# Mutating a minibinder against 5-carboxymethyl-2-hydroxymuconate isomerase

The target is 5-carboxymethyl-2-hydroxymuconate isomerase from Rhodobacterales.

Target sequence: MPQAELYYSQDLALDAPALLRDIEAIIHTHDPSSGACKGRAFAVADTHHRHVLLQIALLEKAHRTPAFLQALQDKLAHRIAQGLPSPTALGVELRFLSPHYLTIEV

Starting binder sequence: NPSYSIDGRPLTDEDAEGVVALLYSLVRQGVPKEEALQAALKAYKIDEDSPAGKVWRRDSERDD

This is the structural model for those sequences.
Amino acid sequence: MPQAELYYSQDLALDAPALLRDIEAIIHTHDPSSGACKGRAFAVADTHHRHVLLQIALLEKAHRTPAFLQALQDKLAHRIAQGLPSPTALGVELRFLSPHYLTIEV
Amino acid sequence: NPSYSIDGRPLTDEDAEGVVALLYSLVRQGVPKEEALQAALKAYKIDEDSPAGKVWRRDSERDD
Repeated sequence: MPQAELYYSQDLALDAPALLRDIEAIIHTHDPSSGACKGRAFAVADTHHRHVLLQIALLEKAHRTPAFLQALQDKLAHRIAQGLPSPTALGVELRFLSPHYLTIEV
Repeated sequence: NPSYSIDGRPLTDEDAEGVVALLYSLVRQGVPKEEALQAALKAYKIDEDSPAGKVWRRDSERDD
């Protein structure tokens, strides 16, 4: 499961649950090797400028090349931008997880 | 580092995406993951004991 963290200025009227569902669907459709995305959203009280940041962490795998990841970033950015007033700064970062990454169900 | 198929063809990023797509398409159809991996590597003429074959096996065994 990719990890997703969505940070947004709290005065944005953002439907975080719907956005997290769509982020998961976009990731899984783009990369069939991914499972369900563990997403969370943070409405941030104090931001300098109005902005949204999405951070995605995935395992490093051979098919996850720079071009493959850029295409995913573009799809995610396009979806997030649809619901935002202009101007809003939007960052989308994809990074690789540490090899010391454990997920379990307790 | 470039990797090669059994018949000497250089493997590309497009091949890597294709291997993954075929592997997980078979898994969705109910093929056990080990058999799906073997079928995908065979379809792309990748020796499972080559450096490339070992990478795809390692990746298939790791969940994110």

All the structures and binding effects described here are computed predictions, and none comes from an experiment.

## The first helix and the tail

The first mutant, p.Glu17Asp, is expected to reduce affinity. Glu17, in the binder's first helix, lies against target Phe68, whereas Asp only grazes Phe68 and His63. The charge is unchanged, so the likely problem is reach, since Asp is one methylene shorter. Binder Val20 gains contact with target Pro32, but that does not compensate, and Glu17 stays.

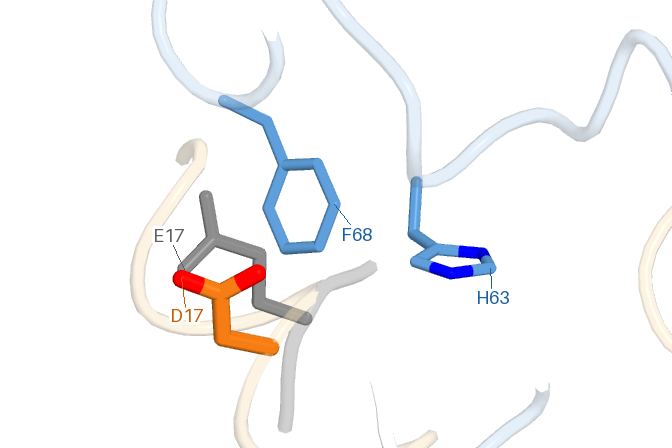
The p.Glu17Asp site, with the old side chain in gray, the new one in orange, and target His63 and Phe68 in blue. Each close-up shows one of several predicted models, with close polar atoms joined by dashes; the text counts only contacts that most of the models share.

Farther along that helix, p.Arg28Tyr is predicted to boost binding. Arg only brushes target Pro32, while Tyr rests against target His28 and hydrogen-bonds to the Pro32 backbone. A rigid ring with a hydroxyl at its tip seems well suited to doing both jobs. The backbone of binder Asp64 also gains a hydrogen bond to target Tyr101. This mutant becomes the parent sequence, the design against which new mutants are compared.

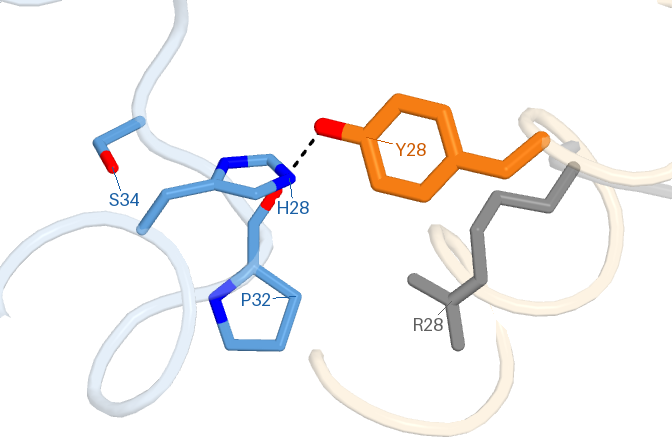
Binder mutation p.Arg28Tyr beside target His28, Pro32 and Ser34.

With p.Ala16Gly, predicted binding is about the same. Removing this methyl group from the first helix leaves only a faint touch on target His63. In the binder's tail, Arg62 gains contact with target Leu59 and loses its hydrogen bond to the Glu60 backbone. The methyl apparently contributes little, and the parent sequence keeps Ala16.

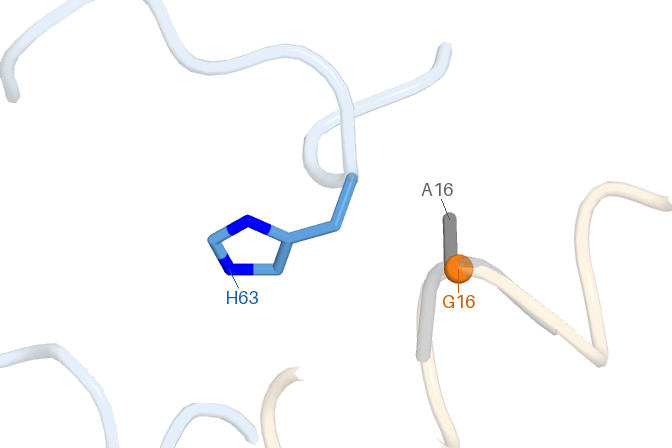
Position 16 of the binder, showing p.Ala16Gly next to target His63.

The tail mutation p.Asp63Met also leaves expected affinity essentially unchanged. Asp skims target Met1, Leu59 and Tyr101, and Met is just as loosely engaged with Met1, Leu59 and Thr103. Binder Val20 picks up target Pro32, while binder Asp64 loses its bond to Tyr101. Such light contact may explain why removing the charge matters so little. The mutation is not kept.

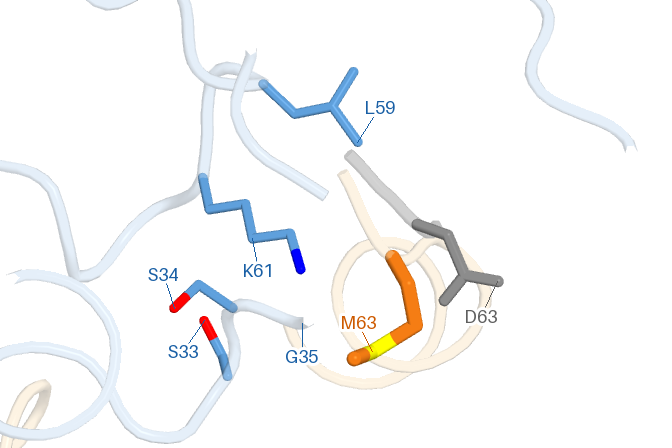
The p.Asp63Met site with target Ser33, Ser34, Gly35, Leu59 and Lys61.

## The patch around target Pro32

Mutant p.Tyr28Gln is a poorer predicted binder than the parent sequence. The contact with target His28 and the hydrogen bond to the Pro32 backbone both disappear, and Gln finds no lasting partner. Its amide can donate a hydrogen bond, but it probably lacks the reach and flat surface of Tyr, which stays.

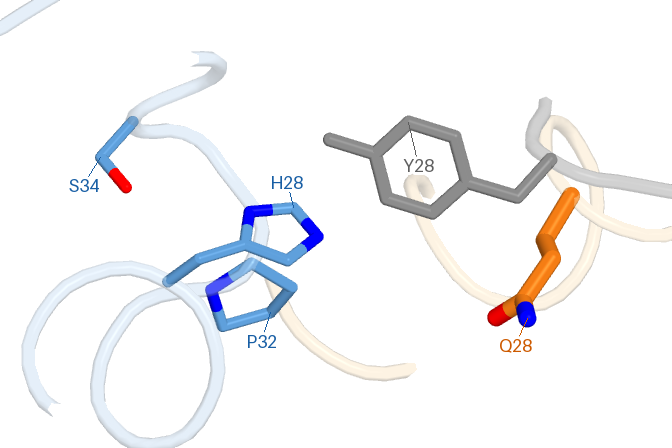
Target His28, Pro32 and Ser34 around binder mutation p.Tyr28Gln.

One helical turn back, p.Tyr24Arg is predicted to diminish binding sharply. Tyr24 covers target Pro32 and Ser33, and with Arg the binder no longer has a reliably modelled position on the target. Aromatic rings stack well against proline, and a flexible, charged chain is plausibly a poor substitute. Tyr24 is retained.

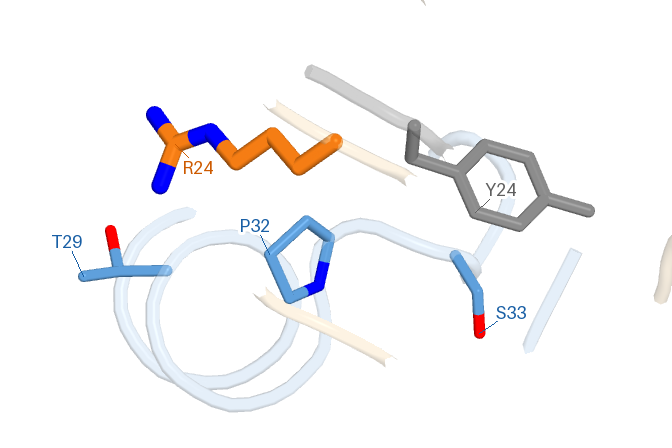
Binder mutation p.Tyr24Arg near target Thr29, Pro32 and Ser33.

## The target's Leu59 to Thr65 loop

The double mutant p.Asp13Thr/p.Trp56Ser is expected to reduce affinity greatly. In the parent sequence, Asp13 in the first helix meets target Thr65, and Trp56 in the third helix leans on target Ala62 and His63. The mutant yields no dependable model of the complex. Replacing a large ring with Ser could unsettle the binder, but either mutation might be responsible, and both are dropped.

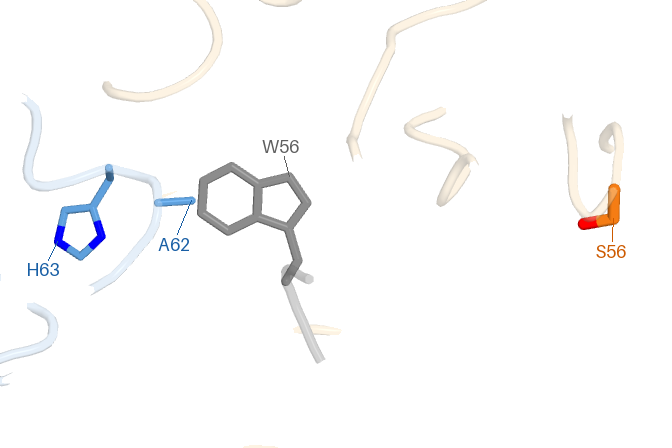
The p.Trp56Ser mutation, overlaid on the earlier design's pose, with target Ala62 and His63.

At the binder's C-terminus, p.Asp64Leu makes a far poorer predicted binder. Asp64 forms a salt bridge with target Arg64 and a hydrogen bond to the Leu59 backbone, while its own backbone bonds to target Met1 and Tyr101. It also nestles against target Met1, Pro2 and Leu59. With Leu, the binder's placement becomes uncertain. A hydrocarbon side chain cannot supply the carboxylate's polar interactions, which probably anchor the tail, so Asp64 stays.

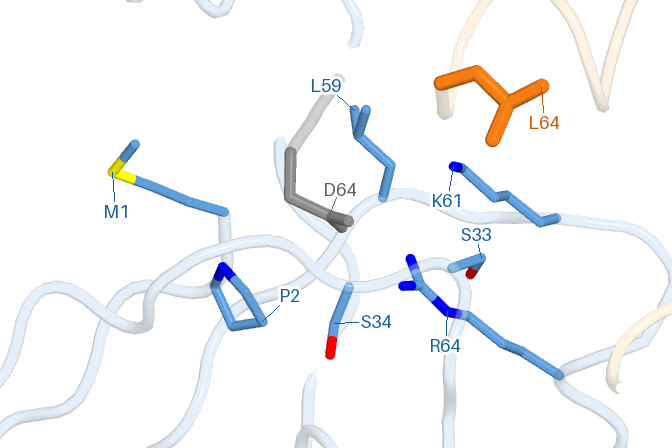
Mutation p.Asp64Leu laid onto the earlier design's pose, among target Met1, Pro2, Leu59, Lys61 and Arg64.

In the third helix, p.Asp59Phe is predicted to diminish binding severely. Asp59 sits against target Lys61 and hydrogen-bonds to it through its own backbone, while its side chain bonds to the backbone of target Ala62. Phe cannot make that side-chain bond and is much bulkier, which may be why no trustworthy complex emerges. The parent sequence is unchanged.

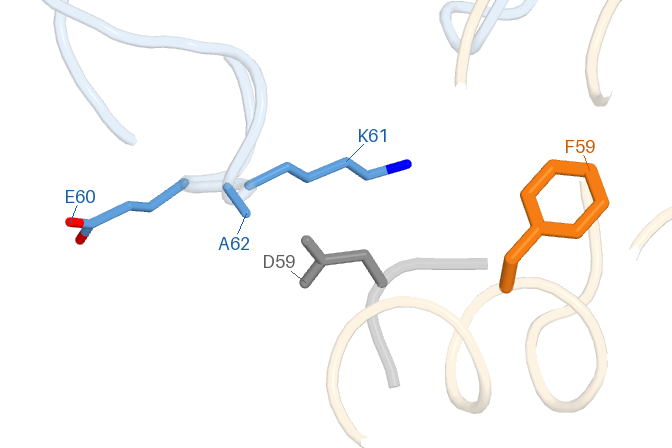
Mutation p.Asp59Phe on the earlier design's pose, beside target Glu60, Lys61 and Ala62.

## Along the face of the first helix

Mutant p.Tyr28Lys is expected to reduce affinity. Lys holds no stable contact with the target, giving up Tyr's hold on His28 and Pro32, and binder Asp64 loses its bond to target Tyr101. Arg, Gln and Lys all trail Tyr here, which suggests that a flexible hydrogen-bond donor cannot replace the ring. Tyr28 remains.

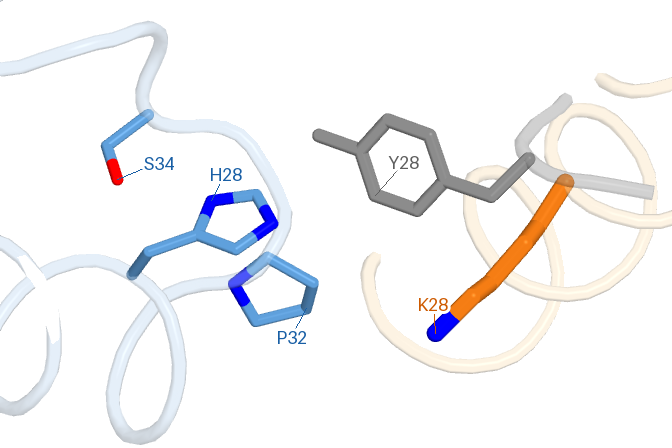
The p.Tyr28Lys site facing target His28, Pro32 and Ser34.

The pair p.Val20His/p.Tyr24Ser gives a much poorer predicted binder. His20 still contacts target His63 as Val did, but Ser24 scarcely reaches target Pro32 and no longer covers Ser33. The disturbance spreads: binder Ala16, Glu17 and Tyr28 stop resting on target His63, Phe68 and His28, respectively. Glu17 gains a hydrogen bond to target Thr65, and binder Arg62 gains contact with target Leu59. The helix seems to sit differently, though the blame cannot be divided between the mutations. Neither is kept.

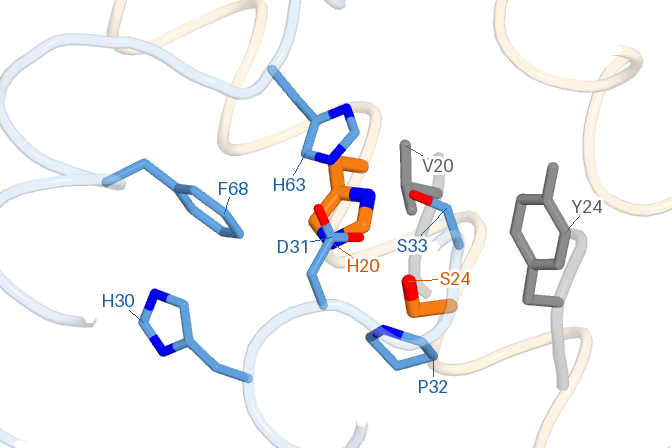
Binder mutations p.Val20His/p.Tyr24Ser with target Asp31, Pro32, Ser33, His63 and Phe68.

Near the start of the helix, p.Asp13Tyr is predicted to diminish binding substantially. Tyr keeps the contact with target Thr65 and extends to Ala67, and binder Arg62 gains contact with target Leu59. These contacts do not explain the drop. Asp often stabilizes the first turn of a helix, so the cost might lie within the binder. The parent sequence keeps Asp13.

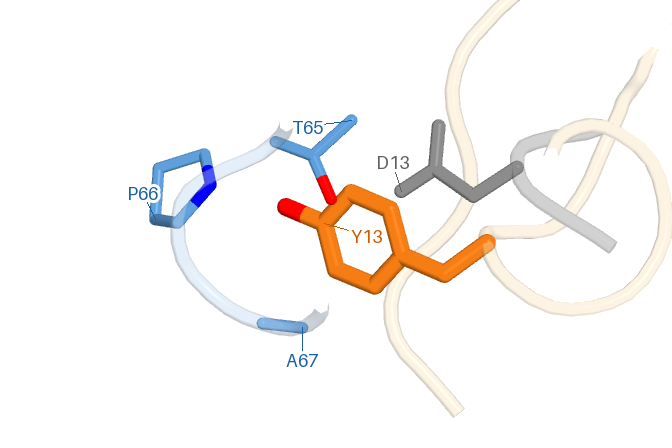
Binder mutation p.Asp13Tyr alongside target Thr65, Pro66 and Ala67.

## Around target Ala62 and His63

Mutant p.Trp56Phe is expected to enhance affinity. Trp lies against target Ala62 and His63, yet the smaller Phe makes no persistent contact with the target, so the contacts do not account for the gain. Perhaps Phe fits better within the binder while still supplying an aromatic ring. This mutant becomes the new parent sequence.

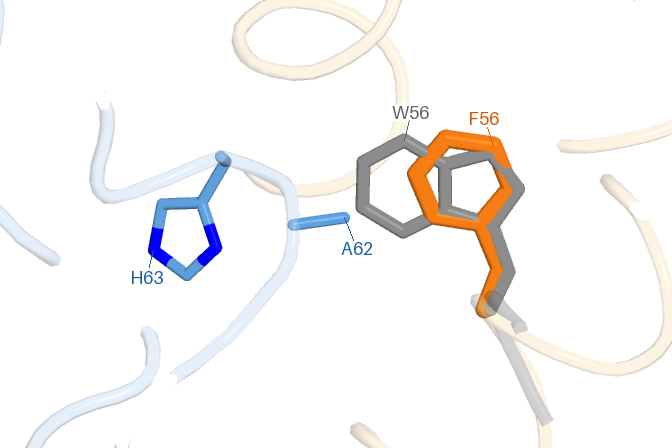
Target Ala62 and His63 beside binder mutation p.Trp56Phe.

A turn away, p.Asp59Ser is expected to reduce affinity steeply. The complex can no longer be modelled with confidence, leaving no support for the contacts that Asp makes with target Lys61 and Ala62. Since small, polar Ser fares badly as well as Phe, bulk alone is an unlikely explanation. The carboxylate itself seems to matter, and Asp59 stays.

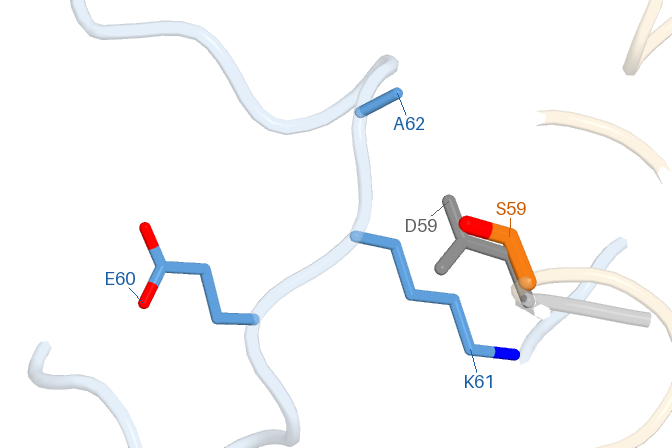
The p.Asp59Ser site with target Glu60, Lys61 and Ala62.

The double mutant p.Ser3Leu/p.Ala16Leu is predicted to boost binding. In the binder's N-terminal loop, Ser3 has no regular target contact, while Leu3 lightly touches target Ala62. Leu16 rests on target His63 as Ala did, but offers more nonpolar surface. Together they may enclose this part of the loop more snugly, although neither is tested alone. Both mutations enter the parent sequence.

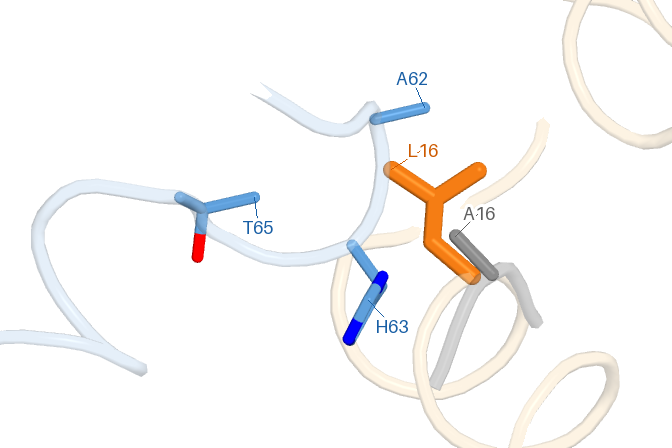
Binder mutation p.Ala16Leu near target Ala62, His63 and Thr65.

## The acidic positions and Tyr24

Mutant p.Glu17Val/p.Asp64Asn is a far poorer predicted binder. In the parent sequence, Glu17 reaches target Phe68, and Asp64 ties the tail to target Met1, Pro2, Leu58, Leu59, Arg64 and Tyr101. The mutant has no convincing bound arrangement. Val is short and less comfortable in a helix, while Asn keeps the shape of Asp but lacks the side-chain charge to pair with target Arg64. Either could be costly, and both are discarded.

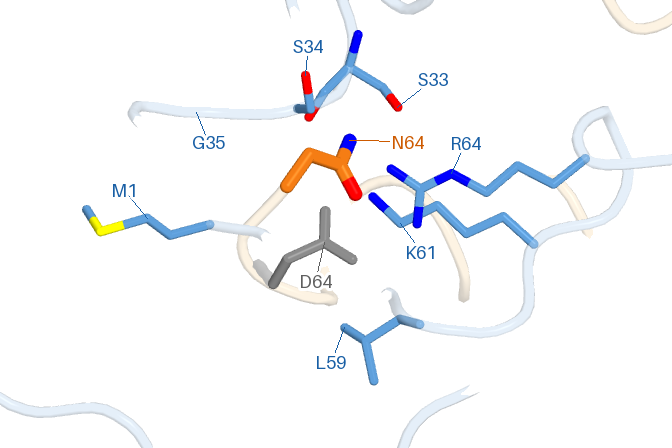
Mutation p.Asp64Asn superimposed on the earlier design's pose, with target Met1, Leu59, Lys61 and Arg64.

Combining p.Tyr24Arg/p.Asp59Gln is predicted to diminish binding drastically. The mutations remove the ring over target Pro32 and Ser33 and the carboxylate beside target Lys61 and Ala62, and the modelled complex becomes unreliable. Arg24 alone has a similarly large effect in an earlier parent sequence, so this says little about Gln59 itself. Neither is carried forward.

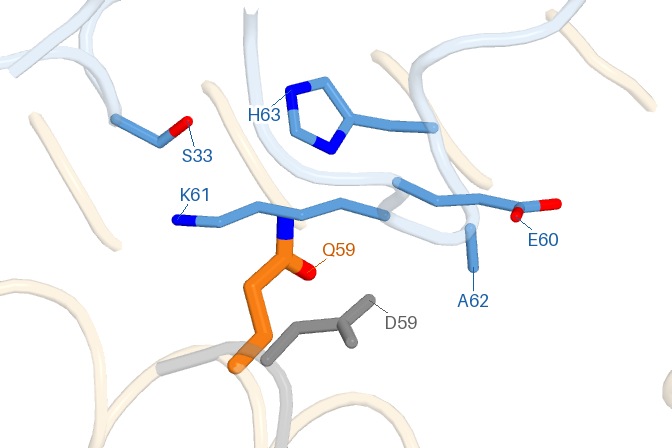
Mutation p.Asp59Gln placed on the earlier design's pose, near target Ser33, Glu60, Lys61, Ala62 and His63.

The single mutation p.Tyr24Ile is expected to reduce affinity greatly. Ile still contacts target Pro32 and Ser33, but binder Tyr28 loses both its contact with target His28 and its hydrogen bond to the Pro32 backbone. Being hydrophobic is apparently not enough: the ring at position 24 may also help seat its neighbor. Tyr24 stays.

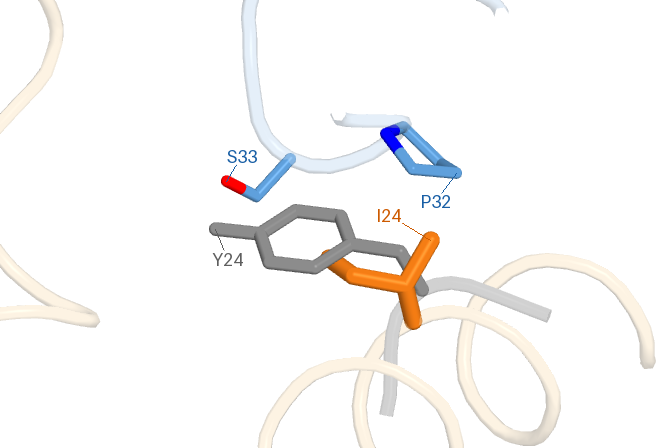
Binder mutation p.Tyr24Ile against target Pro32 and Ser33.

## What this target wants from a binder

The best design carries p.Ser3Leu/p.Ala16Leu/p.Arg28Tyr/p.Trp56Phe. It is a far better predicted binder than the starting sequence, and its interface is modelled with confidence.

Final binder sequence: NPLYSIDGRPLTDEDLEGVVALLYSLVYQGVPKEEALQAALKAYKIDEDSPAGKVFRRDSERDD

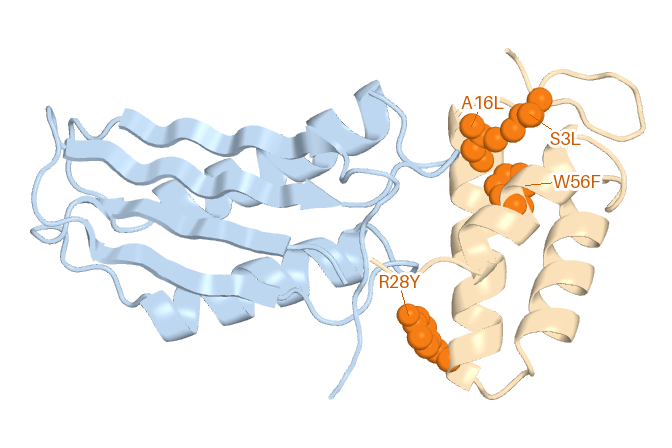
The whole final complex, with the target in pale blue, the binder in pale orange, and side chains that differ from the start as orange spheres.

The predictions favor two tyrosines on the binder's first helix: Tyr24 over target Pro32 and Ser33, and Tyr28 against target His28 and Pro32, with a hydrogen bond to the Pro32 backbone. The same helix presents nonpolar Leu16 and Val20 to target His63, a long Glu17 to Phe68, and a small Asp13 to Thr65. Leu16 is favored together with Leu3, and Phe is preferred to Trp at binder position 56 despite making less contact.

Toward the binder's C-terminus, the predictions favor well-placed carboxylates. Asp59 bonds to the backbone of target Ala62, and Asp64 pairs with target Arg64 while fastening the tail to Met1, Leu59 and Tyr101. Between them, binder Arg62 bonds to target Glu60 and Lys61, though it is never mutated. Binder position 63 tolerates Met as well as Asp.

The predictions argue against replacing either tyrosine with a flexible polar chain, putting Ile at 24, shortening Glu17, placing a bulky ring at 13, or giving up Asp59 or Asp64. Extra contact is not a goal in itself, since Tyr13 touches more of the target and is predicted to bind much worse.